# Fitting a helical minibinder to GrpE

The starting design is a 67-residue minibinder with three helices, modelled against a helical surface of the bacterial co-chaperone GrpE.

Target sequence: MTMSSPHSIEDEAVATEATDVATLLSENASLKDRLLRALADAENARRQADRKAEDTRKFAVAELARELLPVIDNLQRVLEARKTAQSSENDALLEGVETTLRLFLQTLERFGVKKIVASGQRFDPSLHEALMEADDASHPPGMVTQVLEDGYMIHDRLLRPARVVVSKKQPPMDQGSIL

Starting binder: MASKSDRDNLDYEDRREYRRLLESALDNLEEIEEASPGDLDPEAEDYLKRAIKRIRKLLKYFEKEDQ

The two are predicted to dock like this:
């Protein structure tokens, strides 16, 4: 058998070259498909990162707002103590503190921070924290009778619950033996 | 369309507004404290000092970012 000499080599080289071309075309198609999938994956990852960044921005103010709440509480306490010690409605110091407090609350409201309305409402464990129960014949059981510390929301997220006193059922007062 | 720089500017604007609020509040409250030394009820003075101290602490976070 002498067909394997130069012609066999040339035939093998041509067949090898045609096989190499077919292999390269198949690999090119596979690489294009993998590229398209990688681009789609990258686009999805980018959209997810953008959504997370927007949520991070939307609630980035929450930590700063949370830090401001003790300032607001302290200013409210100044007003309460000052009014008790001073009965003047035209007190310039009282007015200055009220103006400062109003600026805080107005700025927080622009960032989506809202005070929780709790007084006179039914107790809601998603918005309120009951610190104590009190006998209050003027309210049905489970009503908020006093707000001890104001609560706040930021957008739809709880920033701080309102800390409240809730009414409870009074024990019977009937003694039966009293004449 | 919004760029990465635009998103940073939004966070920057929010931080600037908080800083201005804290600085304005500090100026107002310190003026009040200075205008009435010793005339405040002790409890009211304590709460006012606490508010001022906390505002100063918050402002230090913004000063660190400026350096």
């Amino acid at each position: 058998m002498t067909m394997s000499s130069p012609h066999s080599i040339e035939d093998e080289a041509v067949a090898t070259e045609a096989t190499d071309v077919a292999t390269l075309l198949s690999e090119n198609a596979s690489l294009k498909d993998r590229l398209l999938r990688a681009l789609a994956d990258a686009e999805n990852a980018r959209r997810q990162a953008d959504r997370k960044a927007e949520d991070t921005r939307k609630f980035a103010v929450a930590e700063l707002a949370r830090e401001l709440l003790p300032v607001i509480d302290n200013l409210q306490r100044v007003l309460e103590a000052r009014k008790t010690a001073q009965s003047s409605e035209n007190d310039a110091l009282l007015e200055g503190v009220e103006t400062t407090l109003r600026l805080f609350l107005q700025t927080l409201e622009r960032f989506g921070v809202k005070k929780i309305v709790a007084s006179g409402q039914r107790f809601d464990p998603s918005l309120h924290e009951a610190l104590m129960e009190a006998d209050d014949a003027s309210h049905p059981p489970g009503m908020v009778t006093q707000v001890l510390e104001d609560g706040y929301m930021i957008h739809d997220r709880l920033l701080r619950p309102a800390r409240v006193v809730v009414s409870k059922k009074q024990p019977p007062m009937d003694q039966g033996s009293i004449l | 369309m919004a760029s990465k720089s635009d998103r940073d500017n939004l966070d920057y604007e929010d931080r600037r507004e908080y800083r201005r609020l804290l600085e304005s509040a500090l100026d107002n409250l310190e003026e009040i404290e200075e205008a009435s030394p010793g005339d405040l009820d002790p409890e009211a003075e304590d709460y006012l000092k606490r508010a001022i101290k906390r505002i100063r602490k918050l402002l230090k976070y913004f000063e660190k970012e400026d350096q």

Binder helix 2 lays Y18, L21, L22, A25, L29 and I32 along a largely nonpolar stretch of GrpE that includes L64, L93, F104 and F111, while binder E17 forms a salt bridge with target R110. Helix 3 follows the target from L64 to V78.

All structures and effects on binding described here are computed, not measured. Each round alters the parent sequence, meaning the best design so far, and only favored replacements are carried forward.

## Round 1: I32L + A44I

Binder I32, in helix 2, rests on target L93, G96 and V97, and A44, in helix 3, meets target V78. The calculation favors the pair, which enters the parent sequence.

L32 keeps the same partners, while I44 also reaches target A81 and R82. The added nonpolar coverage may explain the gain, although neither replacement is tested alone.

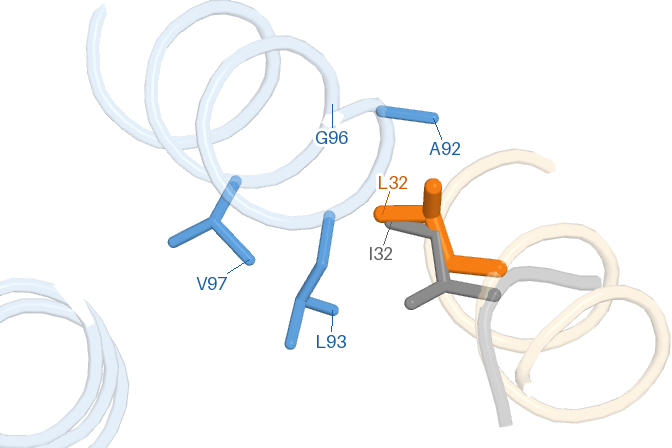
I32L beside target A92, L93, G96 and V97, with the old side chain gray, the new one orange and target residues blue. Here and below, any dashes link polar atoms that lie close in one sampled model; the discussion ignores those that don't recur across predictions.

## Round 2: N28T

N28, in binder helix 2, only grazes target T100 and L103. Threonine is disfavored by the calculation.

It makes similarly faint contact with target G96 and T100, and binder L10 loses target L64. The local contacts offer no clear explanation.

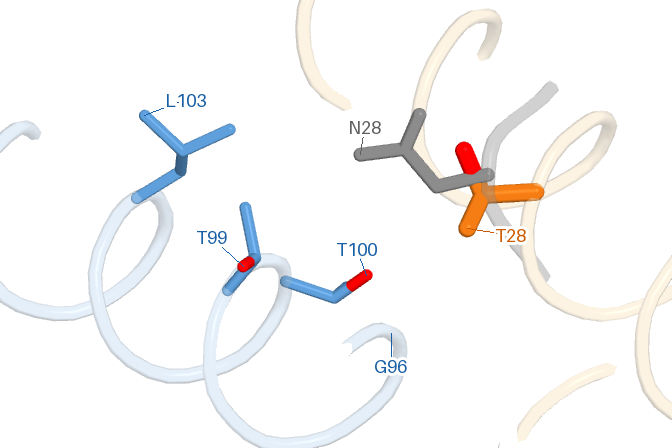
N28T with target G96, T99, T100 and L103.

## Round 3: N9W

In helix 1, binder N9 lies against target T56. The calculation disfavors tryptophan here.

W9 finds no lasting partner, and binder E17 loses target T107. The large ring apparently gives up a small contact without finding a surface to cover.

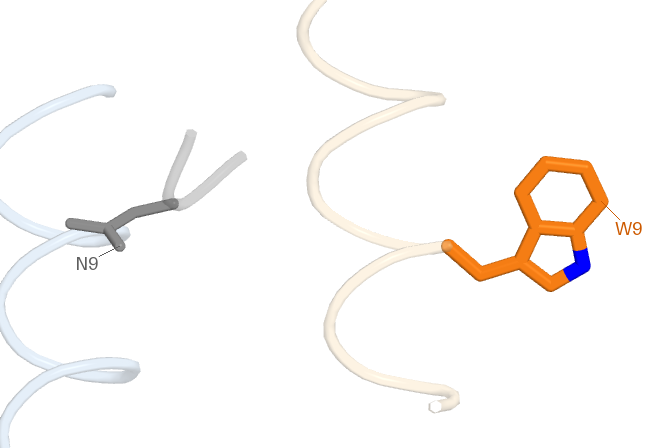
N9W, with the old binder overlaid on the new pose and no target residue near enough to draw.

## Round 4: L32Y

Binder L32 sits against target L93, G96 and V97. Its replacement by tyrosine is disfavored.

The ring touches target A92, L93 and G96 but misses V97, and binder L10 leaves target L64. Glycine, lacking a side chain, leaves a shallow hollow on a helix, and this one probably suits a smaller aliphatic residue.

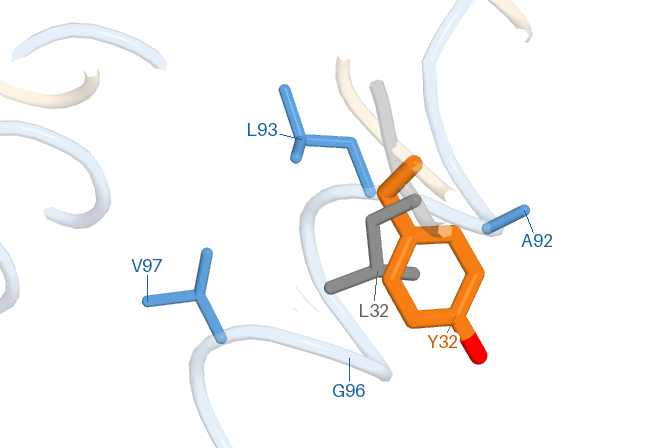
L32Y against target A92, L93, G96 and V97.

## Round 5: I44L

Binder I44 spans target V78, A81 and R82. Leucine, its isomer, is strongly disfavored by the calculation.

No reliable binding arrangement emerges, so new contacts cannot be read. Leucine branches one carbon farther from the backbone, which suggests that shape matters here even when size is unchanged.

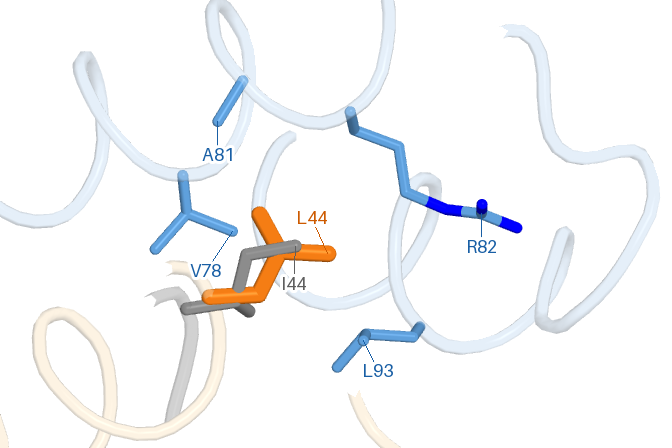
I44L near target V78, A81, R82 and L93.

## Round 6: D14A

Early in helix 2, binder D14 contacts target F111. The calculation disfavors trimming it to alanine.

A14 still touches F111. Binder Y18 gains target T107, L108 and F111 but loses its hydrogen bond to the target L64 backbone, while binder E17 and I44 lose target T107 and V78, respectively. Aspartate may therefore help set how the helix sits.

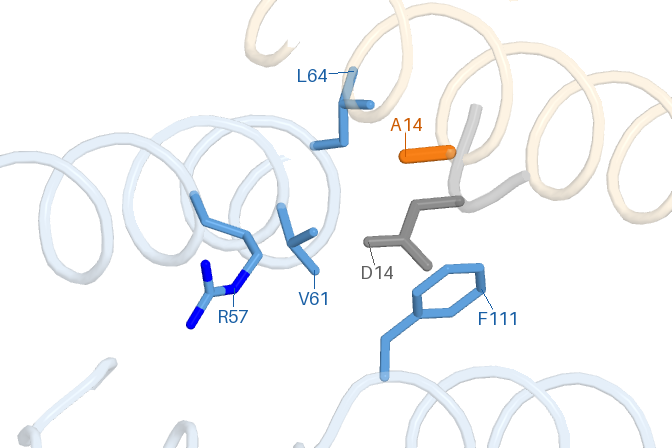
D14A with target R57, V61, L64 and F111.

## Round 7: A2S

Binder A2, in the N-terminal loop, touches target L64 and makes a backbone hydrogen bond to target E67. The calculation is indifferent to serine, so alanine stays.

S2 holds no steady contact, while binder F62 gains target L64. The loop's contacts appear dispensable or easily offset.

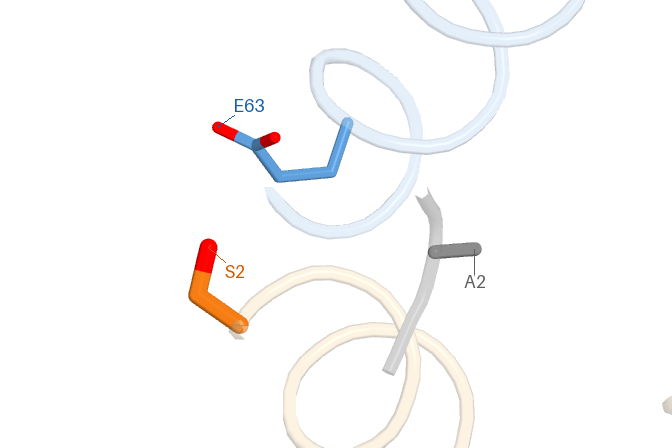
A2S near target E63, with the old binder overlaid on the new pose.

## Round 8: R54Y

In helix 3, binder R54 lies across target P70 and V71. Tyrosine is neither favored nor disfavored, and the parent sequence stands.

Y54 keeps only P70, and binder L10 and I44 lose target L64 and V78, respectively. The positive charge seems unnecessary, but the ring brings no evident advantage.

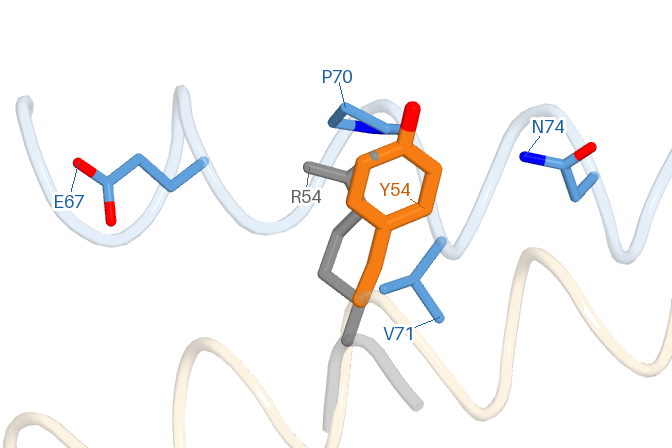
R54Y beside target E67, P70, V71 and N74.

## Round 9: L21H + L32N

Both binder leucines belong to helix 2: L21 contacts target L103, F104 and T107, and L32 contacts target L93, G96 and V97. The calculation strongly disfavors this pair.

The binder can no longer be placed with confidence. Burying polar groups against these mostly nonpolar patches is probably costly, though the two effects cannot be separated.

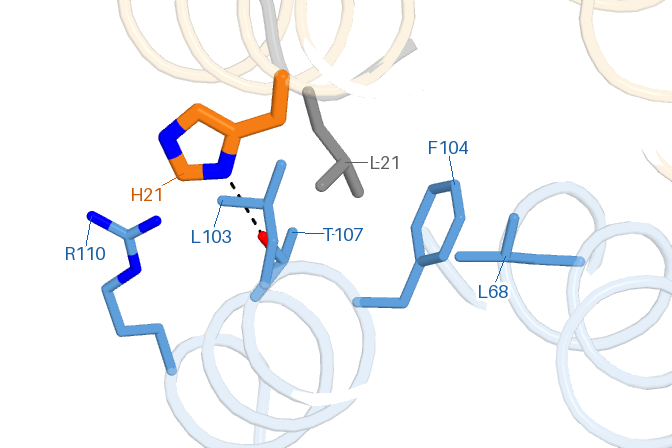
L21H among target L68, L103, F104, T107 and R110.

## Round 10: Y18F

Binder Y18, in helix 2, leans on target L64 and L68 and hydrogen-bonds to the backbone of L64. Phenylalanine is strongly favored by the calculation and joins the parent sequence.

F18 settles among target V61, L64, L108 and F111. Binder R50, L58 and F62 gain target N74, L68 and L64, respectively, while binder L10 loses target L64. Burying the hydroxyl in this nonpolar pocket likely costs more than its hydrogen bond repays.

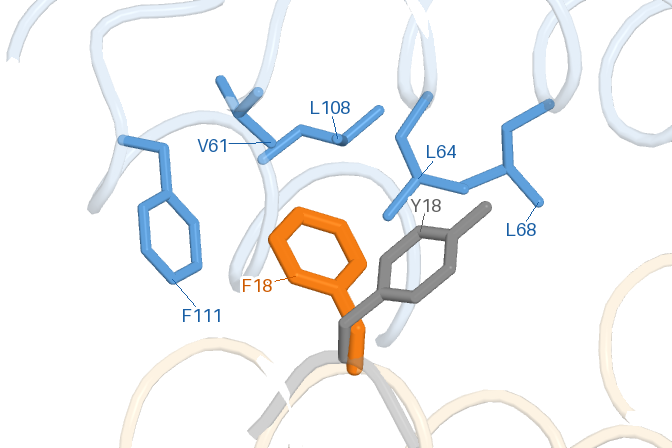
Y18F among target V61, L64, L68, L108 and F111.

## Round 11: R7L + Y47W

Binder R7, in helix 1, has no steady partner, and Y47, in helix 3, touches target N74 and R77. The pair is roughly neutral in the calculation and is not kept.

L7 reaches target L64, and binder W47 and L48 gain target V78. However, binder R50, A51 and F62 lose target N74, L75 and L64, respectively, so gains and losses may cancel.

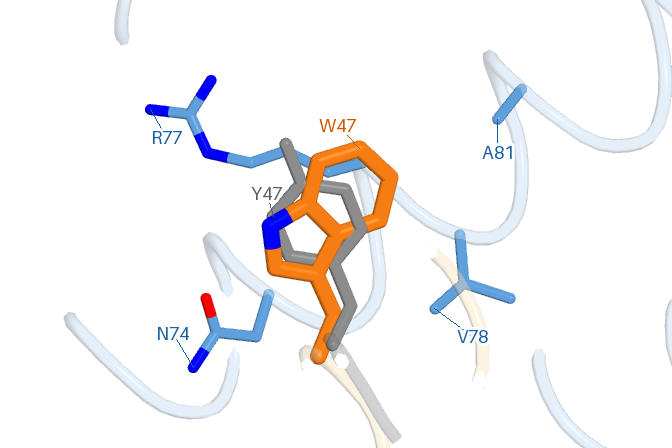
Y47W beside target N74, R77, V78 and A81.

## Round 12: R7V + R54L

Binder R7 still lacks a steady partner, and R54 now touches only target V71. The calculation favors these replacements, and both pass into the parent sequence.

V7 meets target L64, and L54 covers target P70 and V71. Binder N28 gains a hydrogen bond to target T100, while binder L58 loses target L68. Compact aliphatic groups plausibly suit these nonpolar spots better than arginine, but the credit belongs to the pair.

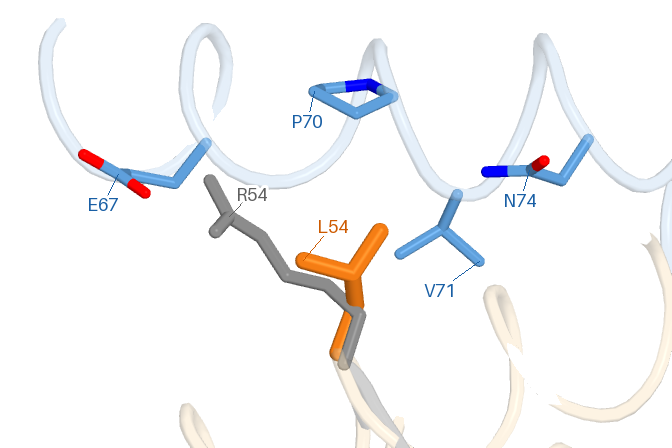
R54L beside target E67, P70, V71 and N74.

## Round 13: D14Y + E17R

Binder D14 touches target F111. A helical turn away, E17 contacts target T107 and F111 and forms the salt bridge with R110. Together, the replacements are disfavored.

Y14 adds target V61, and the binder M1 backbone hydrogen-bonds to target E63. R17 lies against target R110 and F111, bringing positive charges together. Repulsion is a likely cause, although losing D14 may also contribute.

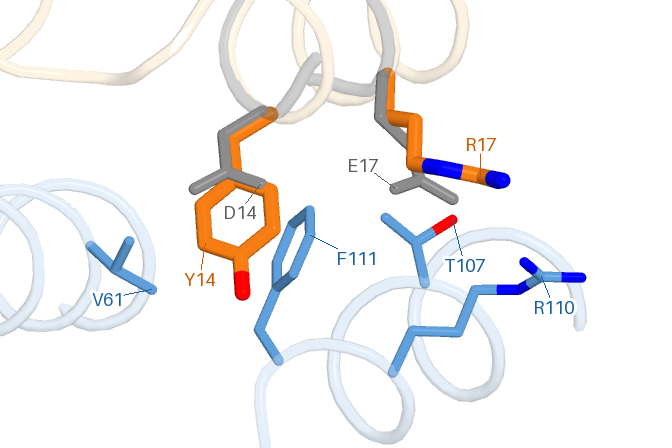
D14Y + E17R with target V61, T107, R110 and F111.

## Round 14: M1R

At the binder's N terminus, M1 just brushes target E67. The calculation shows no real preference, so methionine remains.

R1 only skims target E63 and E67, while binder Y47 and L48 gain target V78. The terminal charge is perhaps too loosely held to pair usefully with either glutamate.

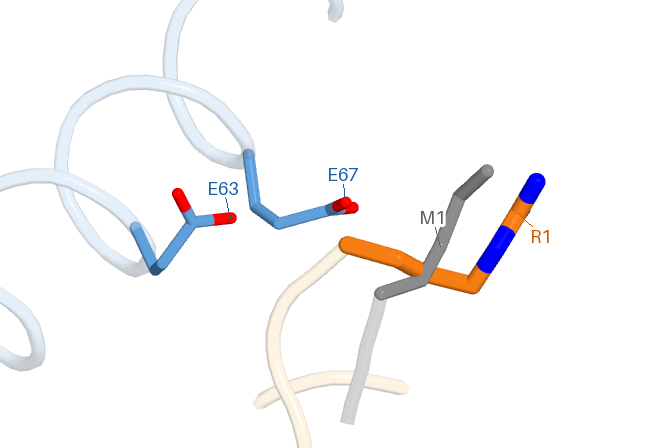
M1R near target E63 and E67.

## Round 15: I44V

Binder I44 contacts target V78, A81 and R82. Valine leaves the prediction about level, and isoleucine is retained.

V44 keeps target A81 and R82 but loses V78, which binder Y47 picks up, and binder E43 gains target A81. Valine and isoleucine both branch at the beta carbon, which may be why they are tolerated where leucine is not.

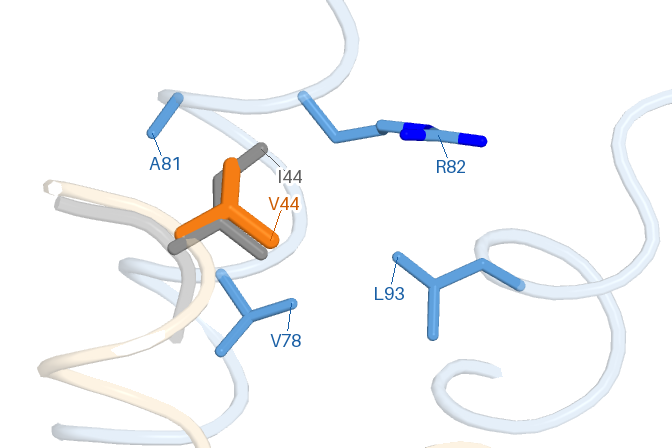
I44V near target V78, A81, R82 and L93.

## Round 16: E17A + F18A

Binder E17 pairs with target R110 and touches T107 and F111, while binder F18 sits among target V61, L64, L68 and F111. The double replacement is neither favored nor disfavored by the calculation and is not adopted.

A17 touches target R110, A18 scarcely reaches target L64 and F111, and binder V7 loses target L64. New polar contacts may compensate: target R110 forms a salt bridge with binder D14 and a hydrogen bond with the binder E13 backbone, and the binder M1 backbone bonds to target E63. The result hints that lacking the hydroxyl matters more at position 18 than having the ring.

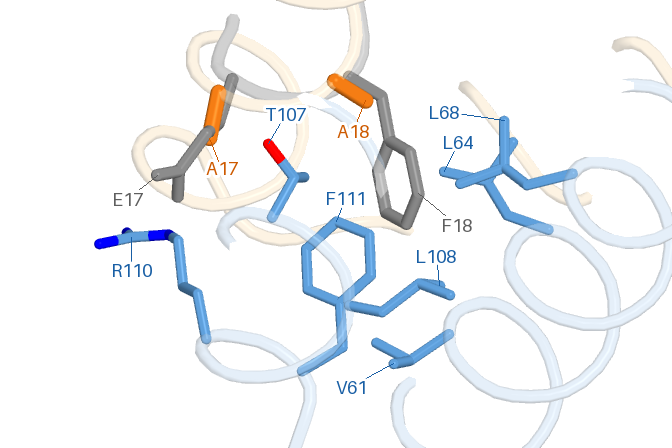
E17A + F18A with target V61, L64, L68, T107, L108, R110 and F111.

## Round 17: A51R

In helix 3, binder A51 points its methyl group at target L75. Arginine is strongly disfavored by the calculation.

R51 contacts target P70 and N74 instead, and the binder shifts. Binder D14, E17 and F18 gain interactions around target T107 and R110, but binder V7, N9 and L10 lose target L64, T56 and A60, respectively. The long, charged side chain probably cannot fit where alanine sits.

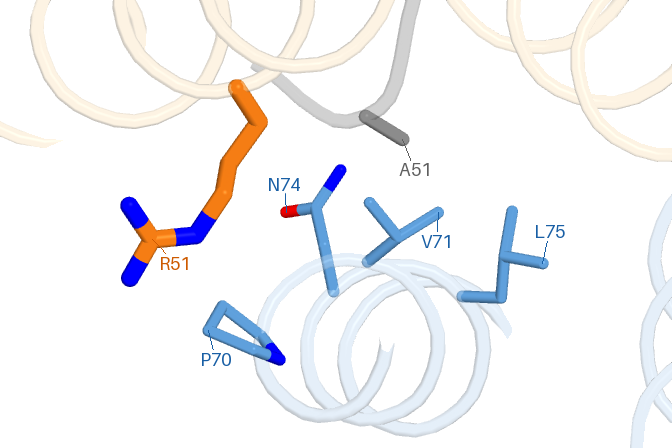
A51R beside target P70, V71, N74 and L75.

## The resulting design

The best design is the parent sequence from round 12, carrying R7V + Y18F + I32L + A44I + R54L. The calculation strongly favors it over the start and predicts its interface with confidence.

Final binder: MASKSDVDNLDYEDRREFRRLLESALDNLEELEEASPGDLDPEIEDYLKRAIKLIRKLLKYFEKEDQ

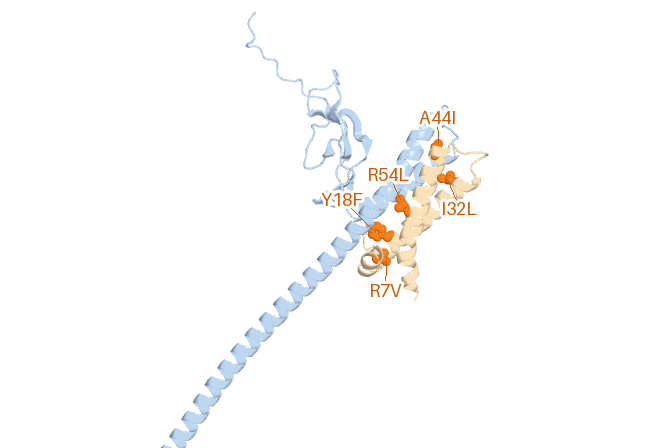
The final complex, with GrpE pale blue, the binder pale orange and side chains that differ from the start as orange spheres.

## What GrpE wants from a binder

The predictions favor a largely nonpolar face on binder helices 2 and 3. On helix 2, they prefer phenylalanine to tyrosine at 18, facing target L64 and F111, although alanine is tolerated alongside E17A. Leucines suit 21 and 32, against the target patches around F104 and L93. On helix 3, they favor a beta-branched residue at 44 and a small one at 51. Valine at 7 and leucine at 54 are favored together.

At the polar edge, the predictions support keeping binder N9, D14 and N28, with an acidic side chain within reach of target R110. They argue against tryptophan at 9, tyrosine at 32, leucine at 44, arginine at 51, polar residues at both 21 and 32, and probably a positive charge at 17.